A phenylalanine sits among acidic side chains at this site on diphthamide biosynthesis protein 3. The starting binder is an 89-residue minibinder that faces it with two helices rich in lysine and arginine.

Target: MPVSFYDEIELEDMSYDDEKDVFHYPCPCGDRFEITRQQLKDAEDVARCPSCSLIIRVVFDPIDFEDGDEDEAPVNTIDVASQAVAAAA

Starting binder: SDEEMERILERRLRRVERKKKRLKMIKHMLHALLMMPSLSSMRRMMLQMELMMVKMMIRPLTPIKFRIRRMLHRVRKRIRRARRRALNQ

Predicted starting complex, target first:
């Protein structure tokens, strides 16, 4: 397995920069690991340091990114298991 | 009751978070010690073993925390819905 993470870090332990929409975490080289909110939404979980080759794995709870469905519109998970079963029958 | 379940889950969540916080403090200290330039080979190996053990203690707590957060989210939705129904009567 060629990928070697320096550490596994929870998103809640990272600092958020509102202006750049980016999460930071201190790197041992003196700079900071970075990952954007959009990268996390795209299911990327690797934060990289711009100054060195170190990387960290970012662990997050998907609940933290569910911000627009308070009225629980039924559209989410339209591919409900019952639909897949009905198609197979 | 749902309100009682919410209090139980909140207490469990705080307990898991406190335990994780203590272990993360130890992890950060071990990372800092490993950055010392005058570290002997034997001391470095011992610190790396301790760091691995602490990471292994932290790792299972993350999914437990996320599970409790999910349960709490569901219970809070039920409470909000029940309050909404009571107001509409």
């Amino acid at each position: 397995m060629p990928v070697s993470f320096y550490d596994e870090i929870e998103l809640e332990d990272m600092s958020y920069d509102d202006e750049k929409d980016v999460f930071h975490y201190p790197c041992p080289c003196g700079d900071r690991f970075e990952i954007t909110r959009q990268q996390l939404k795209d299911a990327e979980d690797v934060a990289r340091c711009p100054s060195c080759s170190l990387i960290i794995r970012v662990v997050f709870d998907p609940i933290d990114f569910e911000d627009g469905d308070e009225d629980e519109a039924p559209v989410n998970t339209i591919d409900v298991a019952s639909q897949a079963v009905a198609a197979a029958a | 009751s749902d309100e009682e379940m919410e209090r139980i889950l909140e207490r469990r969540l705080r307990r898991v978070e406190r335990k994780k916080k203590r272990l993360k403090m130890i992890k950060h200290m071990l990372h800092a010690l490993l950055m010392m330039p005058s570290l002997s080979s034997m001391r470095r190996m011992m610190l790396q073993m301790e760091l691995m053990m602490v990471k292994m203690m932290i790792r299972p707590l993350t999914p437990i925390k996320f599970r409790i957060r999910r349960m709490l989210h569901r219970v809070r939705k039920r409470i909000r819905r029940a309050r909404r129904r009571a107001l509409n009567q």

The structures and binding effects that follow may be plausible, but all are computed and none measured. Each candidate makes replacements in the binder and is compared with the baseline, the best design so far.

## Candidate 1

Lys20→Ala, in the first helix, removes a salt bridge with target Glu10. In the second helix, Lys55→Met removes one with target Asp7, and Thr62→Val changes a residue that hydrogen-bonds to and packs against Glu10.

Predicted affinity rises, and this becomes the baseline. Met55 lies against Asp7 and Val62 against Glu10, while Ala20 makes no lasting contact and binder Arg70 leaves target Ile63. Nonpolar contact with the carbon portions of these acids may compensate for the lost polar bonds, though no replacement is tested alone.

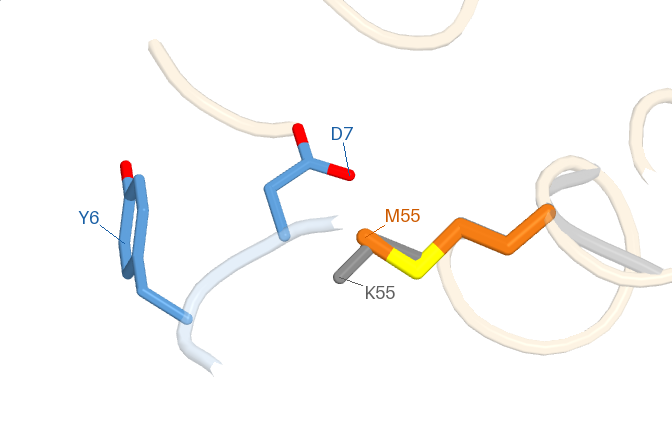
Lys55→Met near target Tyr6 and Asp7, with the old side chain gray, the new one orange and target residues blue. Each close-up shows one of several predicted models, with close polar atoms joined by dashes; only those that persist from model to model count as bonds in the text.

## Candidate 2

Lys27→Arg alters a lysine that packs and pairs with target Asp7 and hydrogen-bonds to the Glu8 backbone. Arg69→His shortens a side chain bridging target Asp61 and Asp64.

Predicted affinity falls sharply, and no reliable pose emerges. Arginine may fit the lysine's niche poorly, or the mostly neutral histidine may fail to hold the aspartates.

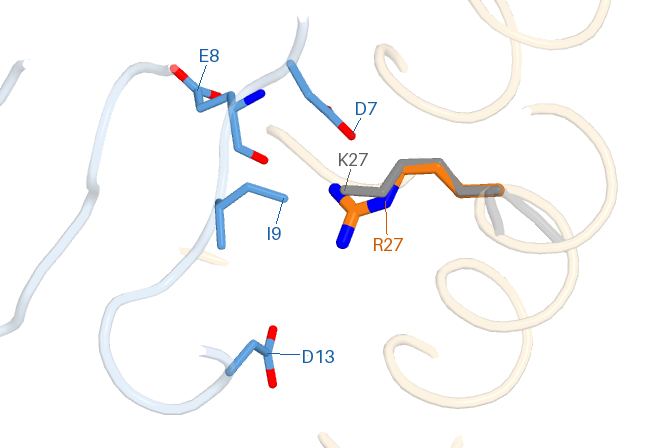
Lys27→Arg overlaid on the baseline pose, near target Asp7, Glu8, Ile9 and Asp13.

## Candidate 3

Lys65→Met neutralizes a partner of target Glu10 and Glu12. Lys77→Arg changes a residue grazing target Asp69, and Arg80→Phe one with no regular partner.

The candidate ranks far worse, with its placement uncertain. Losing the Lys65 salt bridges is the likeliest cause, since the other positions contribute little contact.

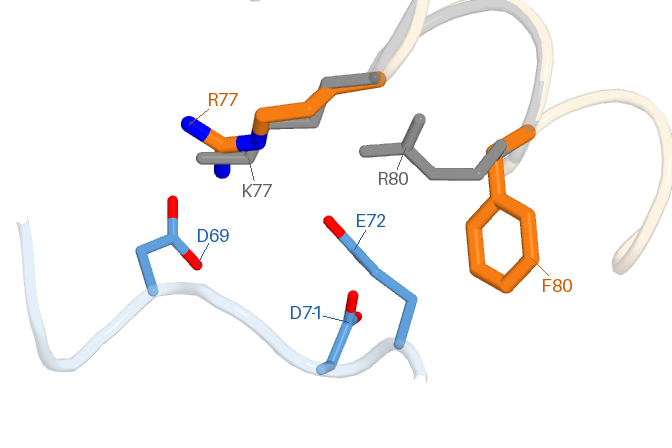
Lys77→Arg and Arg80→Phe overlaid near target Asp69, Asp71 and Glu72.

## Candidate 4

Arg59→Ser removes a salt bridge with target Glu8, along with a charge close to target Arg57. Arg70→Pro removes a bridge with target Asp61, and Lys77→Thr changes the lysine skimming Asp69.

The modelled interaction gets much weaker and has no dependable geometry. Lost charge pairs probably outweigh any relief near Arg57, and proline may distort the helix here.

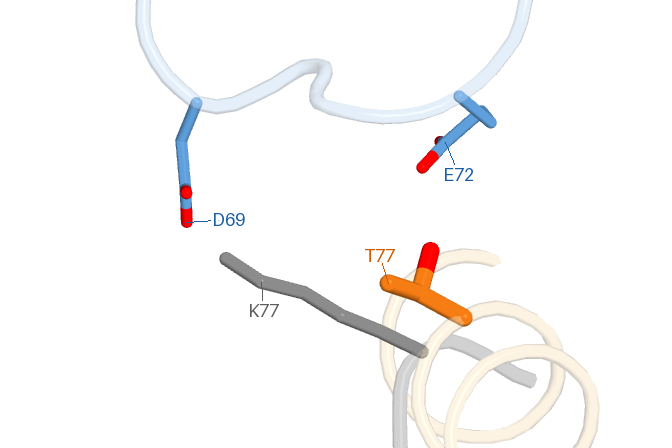
Lys77→Thr overlaid near target Asp69 and Glu72.

## Candidate 5

Phe66→Gln replaces a ring resting on target Val59, Phe60 and Asp61. Arg59→Gln neutralizes the partner of target Glu8, and Arg80→Lys changes an unengaged residue.

Predicted affinity is far lower, and the binder finds no convincing position. Glutamine plausibly substitutes poorly for both a flat nonpolar ring and a positive charge.

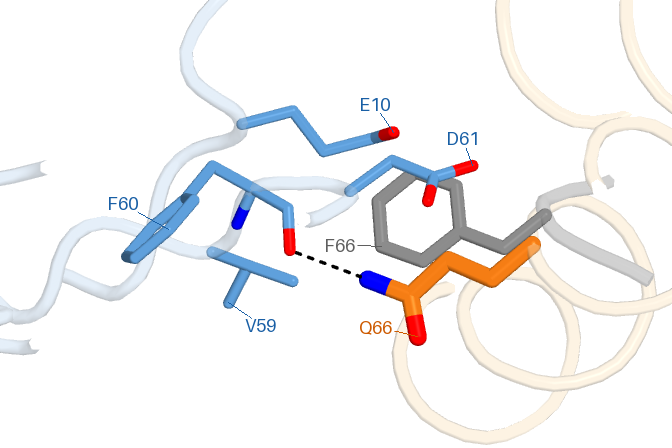
Phe66→Gln near target Glu10, Val59, Phe60 and Asp61.

## Candidate 6

His31→Asn alters a first-helix residue that hydrogen-bonds to target Tyr6 and Asp7 and packs against the tyrosine. Arg80→Lys and Arg81→Lys involve residues without lasting contacts.

Predicted affinity decreases steeply, leaving the pose unresolved. Both lysines preserve charge, so suspicion falls on Asn31, which can hydrogen-bond but lacks histidine's ring and reach.

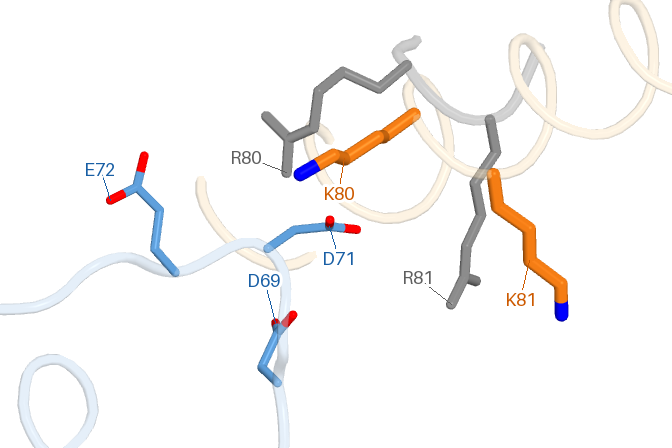
Arg80→Lys and Arg81→Lys near target Asp69, Asp71 and Glu72.

## Candidate 7

Arg69→Leu and Arg70→Leu replace arginines that both pair with target Asp61, the former also with Asp64. Arg80→Asn changes a residue with no steady partner.

This design ranks much worse and cannot be placed reliably. Leucines offer the aspartates neither charge nor hydrogen bonds, which may explain the loss.

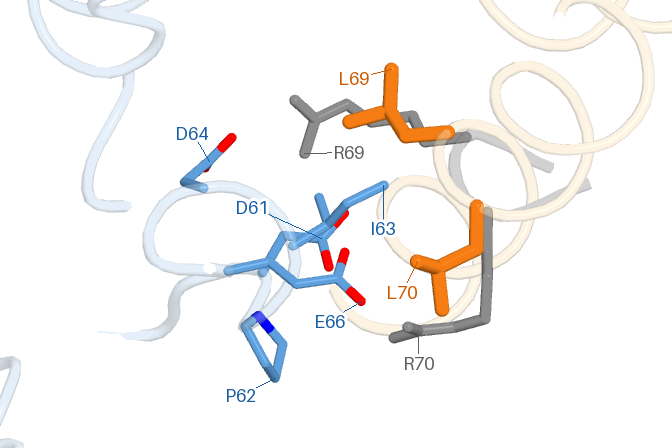
Arg69→Leu and Arg70→Leu overlaid near target Asp61, Pro62, Ile63 and Asp64.

## Candidate 8

Val62→Thr restores the original residue against target Glu10. Phe66→Met replaces the ring on target residues Val59 to Asp61, and Arg70→Met removes the bridge to Asp61.

Predicted affinity falls a long way, with no trustworthy pose. The starting binder accommodates threonine, so the missing ring or charge seems more likely responsible.

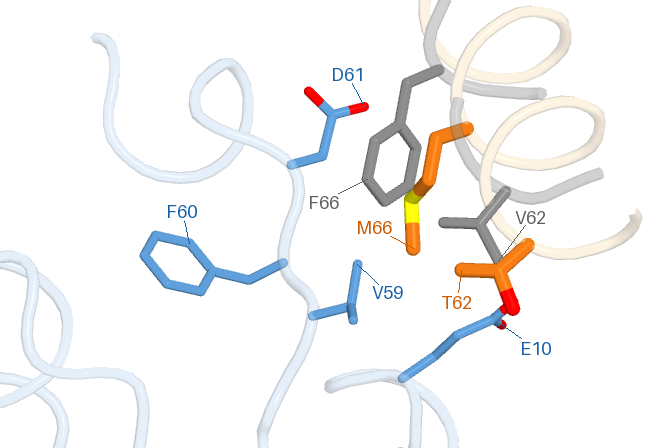
Phe66→Met and Val62→Thr near target Glu10, Val59, Phe60 and Asp61.

## Candidate 9

Met55→Asp changes the residue lying against target Asp7, while Arg84→Thr removes a salt bridge with target Asp71.

The modelled interaction gets far weaker. The binder moves, neither new residue holds a contact, and binder Met35 leaves target Pro28. Asp7 accepts lysine or methionine as a neighbour but probably repels another aspartate; the lost bridge may also matter.

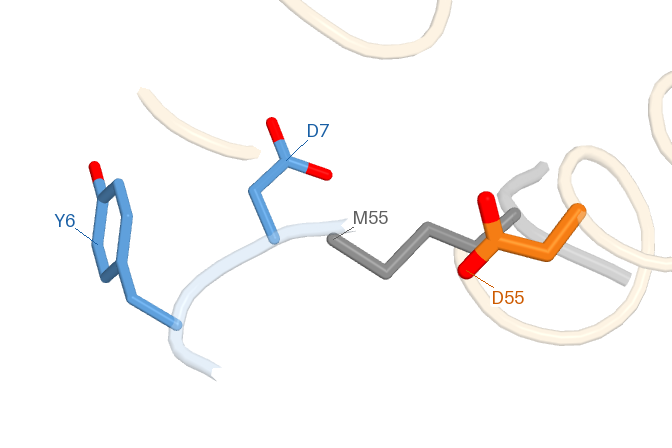
Met55→Asp near target Tyr6 and Asp7.

## Candidate 10

Lys21→Gln changes an unengaged first-helix residue, Arg70→Gln neutralizes a partner of target Asp61, and Lys77→Leu replaces the lysine brushing target Asp69.

Predicted affinity is much lower, and no clear binding mode appears. Arg70 is again a suspect, although the binder's reduced positive charge overall could contribute.

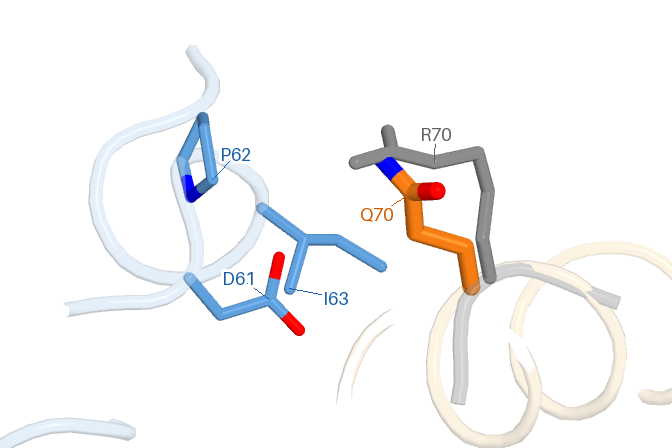
Arg70→Gln overlaid near target Asp61, Pro62 and Ile63.

## Candidate 11

Arg59→Tyr removes the bridge to target Glu8. Phe66→Tyr adds a hydroxyl to the ring on target Val59, Phe60 and Asp61.

The pair ranks far worse. In a shifted pose, Tyr59 only grazes Glu8, while Tyr66 keeps the packing and hydrogen-bonds to target Glu10 and the Val59 backbone. Those new bonds may not repay the lost salt bridge or the cost of stripping water from the hydroxyl.

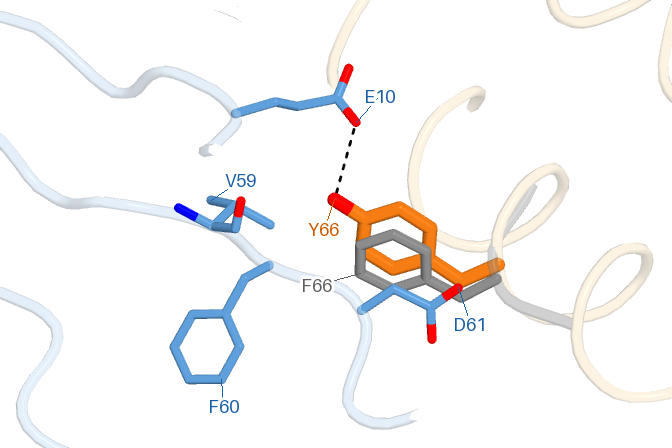
Phe66→Tyr near target Glu10, Val59, Phe60 and Asp61, with the old binder laid onto the new pose.

## Candidate 12

His28→Gln changes a first-helix residue in marginal contact with target Tyr25. His73→Arg changes a second-helix residue packed against target Ile63.

Predicted affinity increases, making this the new baseline. Gln28 hydrogen-bonds to Tyr25 and Arg73 pairs with target Asp64, so either may help by reaching a polar partner that histidine misses. The binder also repositions: its Arg69 trades Asp61 and Asp64 for target Glu12, its Lys24 pairs with Glu12 too, and its His31 packs against Asp7.

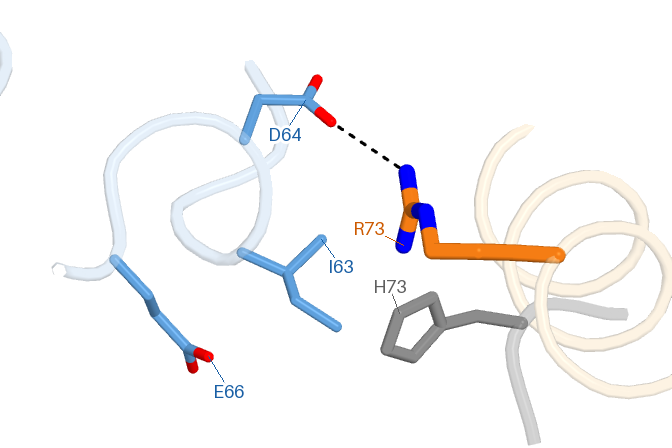
His73→Arg near target Ile63, Asp64 and Glu66.

## Candidate 13

His31→Met removes hydrogen bonds to target Tyr6 and Asp7, and Lys65→Asn removes bridges to target Glu10 and Glu12. Phe66→Lys puts a charge where the ring meets target Val59 and Phe60.

Predicted affinity falls heavily, and the pose becomes uncertain. Any of these losses could be responsible, as each disturbs a separate part of the interface.

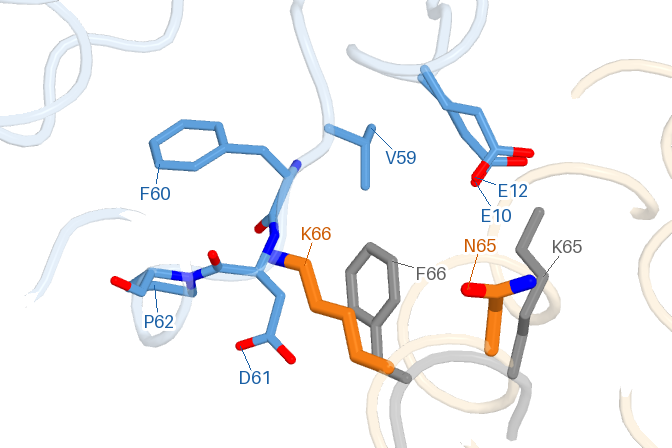
Phe66→Lys and Lys65→Asn overlaid near target Glu10, Glu12, Val59, Phe60 and Asp61.

## Candidate 14

Lys24→Asp reverses a charge paired with target Glu10, Glu12 and Asp13. Arg69→Phe and Arg80→Gln remove bridges to target Glu12 and Asp71, respectively.

The result ranks far worse, without a credible pose. Aspartate facing this acidic cluster is probably repelled, compounding the lost bridges.

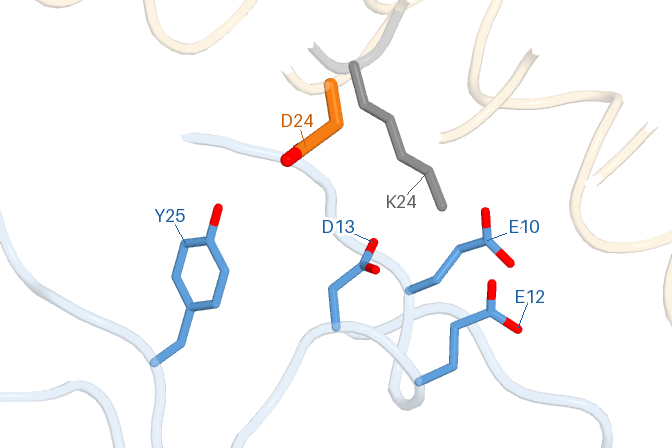
Lys24→Asp overlaid near target Glu10, Glu12, Asp13 and Tyr25.

## Candidate 15

Phe66→Leu shrinks the residue covering target Val59, Phe60 and Asp61. Arg73→Tyr removes the bridge to target Asp64, and Lys77→Tyr replaces a lysine just touching target Glu72.

Predicted affinity decreases greatly. The binder shifts, with Leu66 retaining only Asp61, Tyr73 finding no steady partner and Tyr77 skimming Glu72. Reduced nonpolar packing and the missing charge pair are both plausible causes.

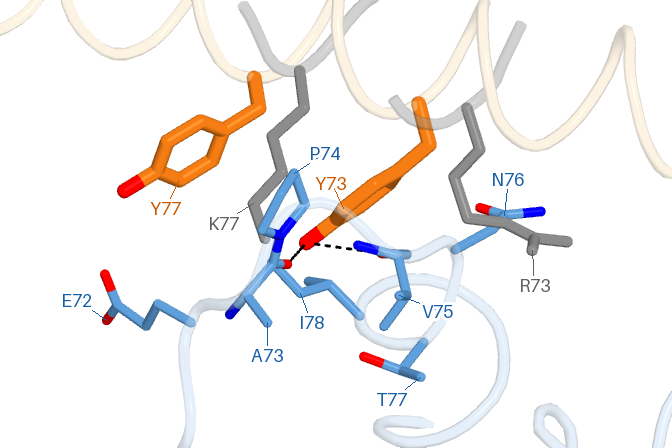
Arg73→Tyr and Lys77→Tyr near the target stretch from Glu72 to Ile78.

## Candidate 16

Met35→Ala trims a first-helix residue grazing target Pro28. Pro63→Lys and Arg74→Pro change second-helix residues with no regular contact.

The modelled interaction gets stronger, and all three replacements enter the baseline. None makes a lasting contact, so the gain has no direct explanation. The pose adjusts: binder Arg73 now packs against target Ile63, and binder Lys24 packs against Glu10 while releasing Glu12. Removing one proline and adding another may reshape the helix.

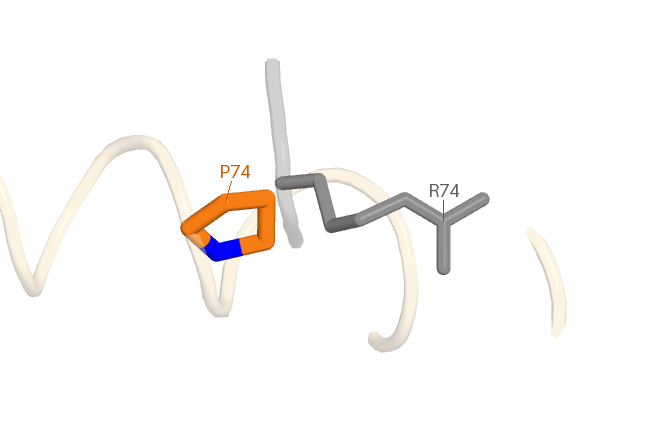
Arg74→Pro, with no target residue close enough to draw.

## Candidate 17

Lys24→Ile removes bridges to target Glu10 and Asp13, and Lys65→Arg alters the partner of Glu10 and Glu12. Arg73→Met neutralizes the residue engaging target Ile63 and Asp64.

Predicted affinity is far lower, and the binder has no well-defined placement. The charges lost at positions 24 and 73 are likelier causes than Arg65, which stays positive.

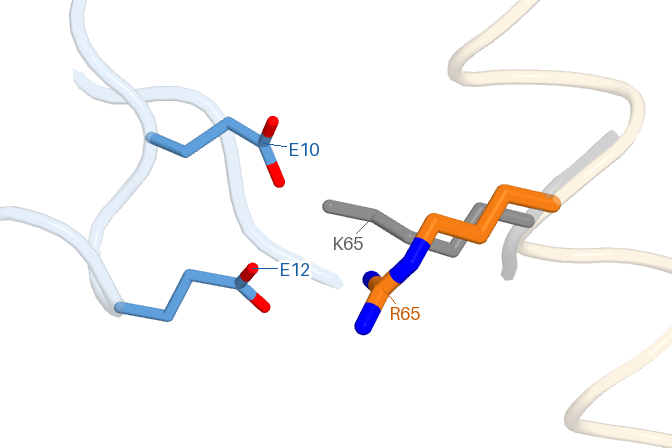
Lys65→Arg overlaid near target Glu10 and Glu12.

## What the target wants

The best design is candidate 16, which also carries the replacements from candidates 1 and 12. It ranks far better than the start, with a confidently modelled interface.

Final binder: SDEEMERILERRLRRVERKAKRLKMIKQMLHALLAMPSLSSMRRMMLQMELMMVMMMIRPLVKIKFRIRRMLRPVRKRIRRARRRALNQ

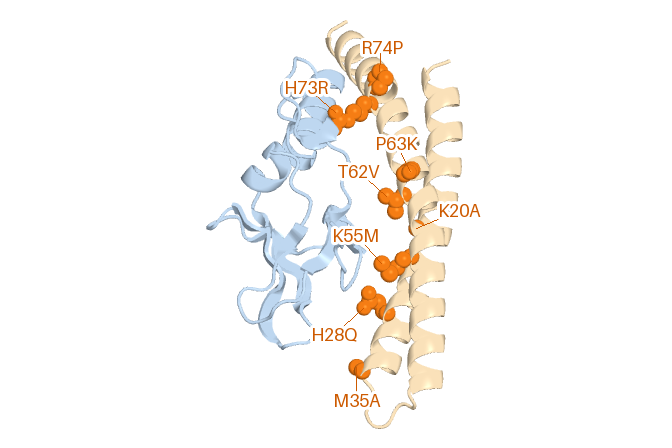
The final complex, with the target pale blue, the binder pale orange and side chains that differ from the start as orange spheres.

The predictions favor long, positive side chains opposite the target's acids. Binder Lys24, Lys65 and Arg69 serve the cluster of Glu10, Glu12 and Asp13, while Lys27 pairs with Asp7 and Arg59 with Glu8. Binder Arg70 and Arg73 pair with Asp61 and Asp64, respectively, and both pack against Ile63; Lys77 reaches Glu72.

Among these charges, the models favor phenylalanine at binder position 66, over target Val59 and Phe60, and nonpolar Met55 and Val62 against Asp7 and Glu10. Binder His31 supplies a ring and hydrogen bonds at target Tyr6 and Asp7, and Gln28 a polar partner for Tyr25.

The predictions argue against acids at binder positions 24 and 55, against neutralizing several paired charges together, and against replacing Phe66 or His31. Because every candidate combines replacements, these preferences remain inferences about individual positions.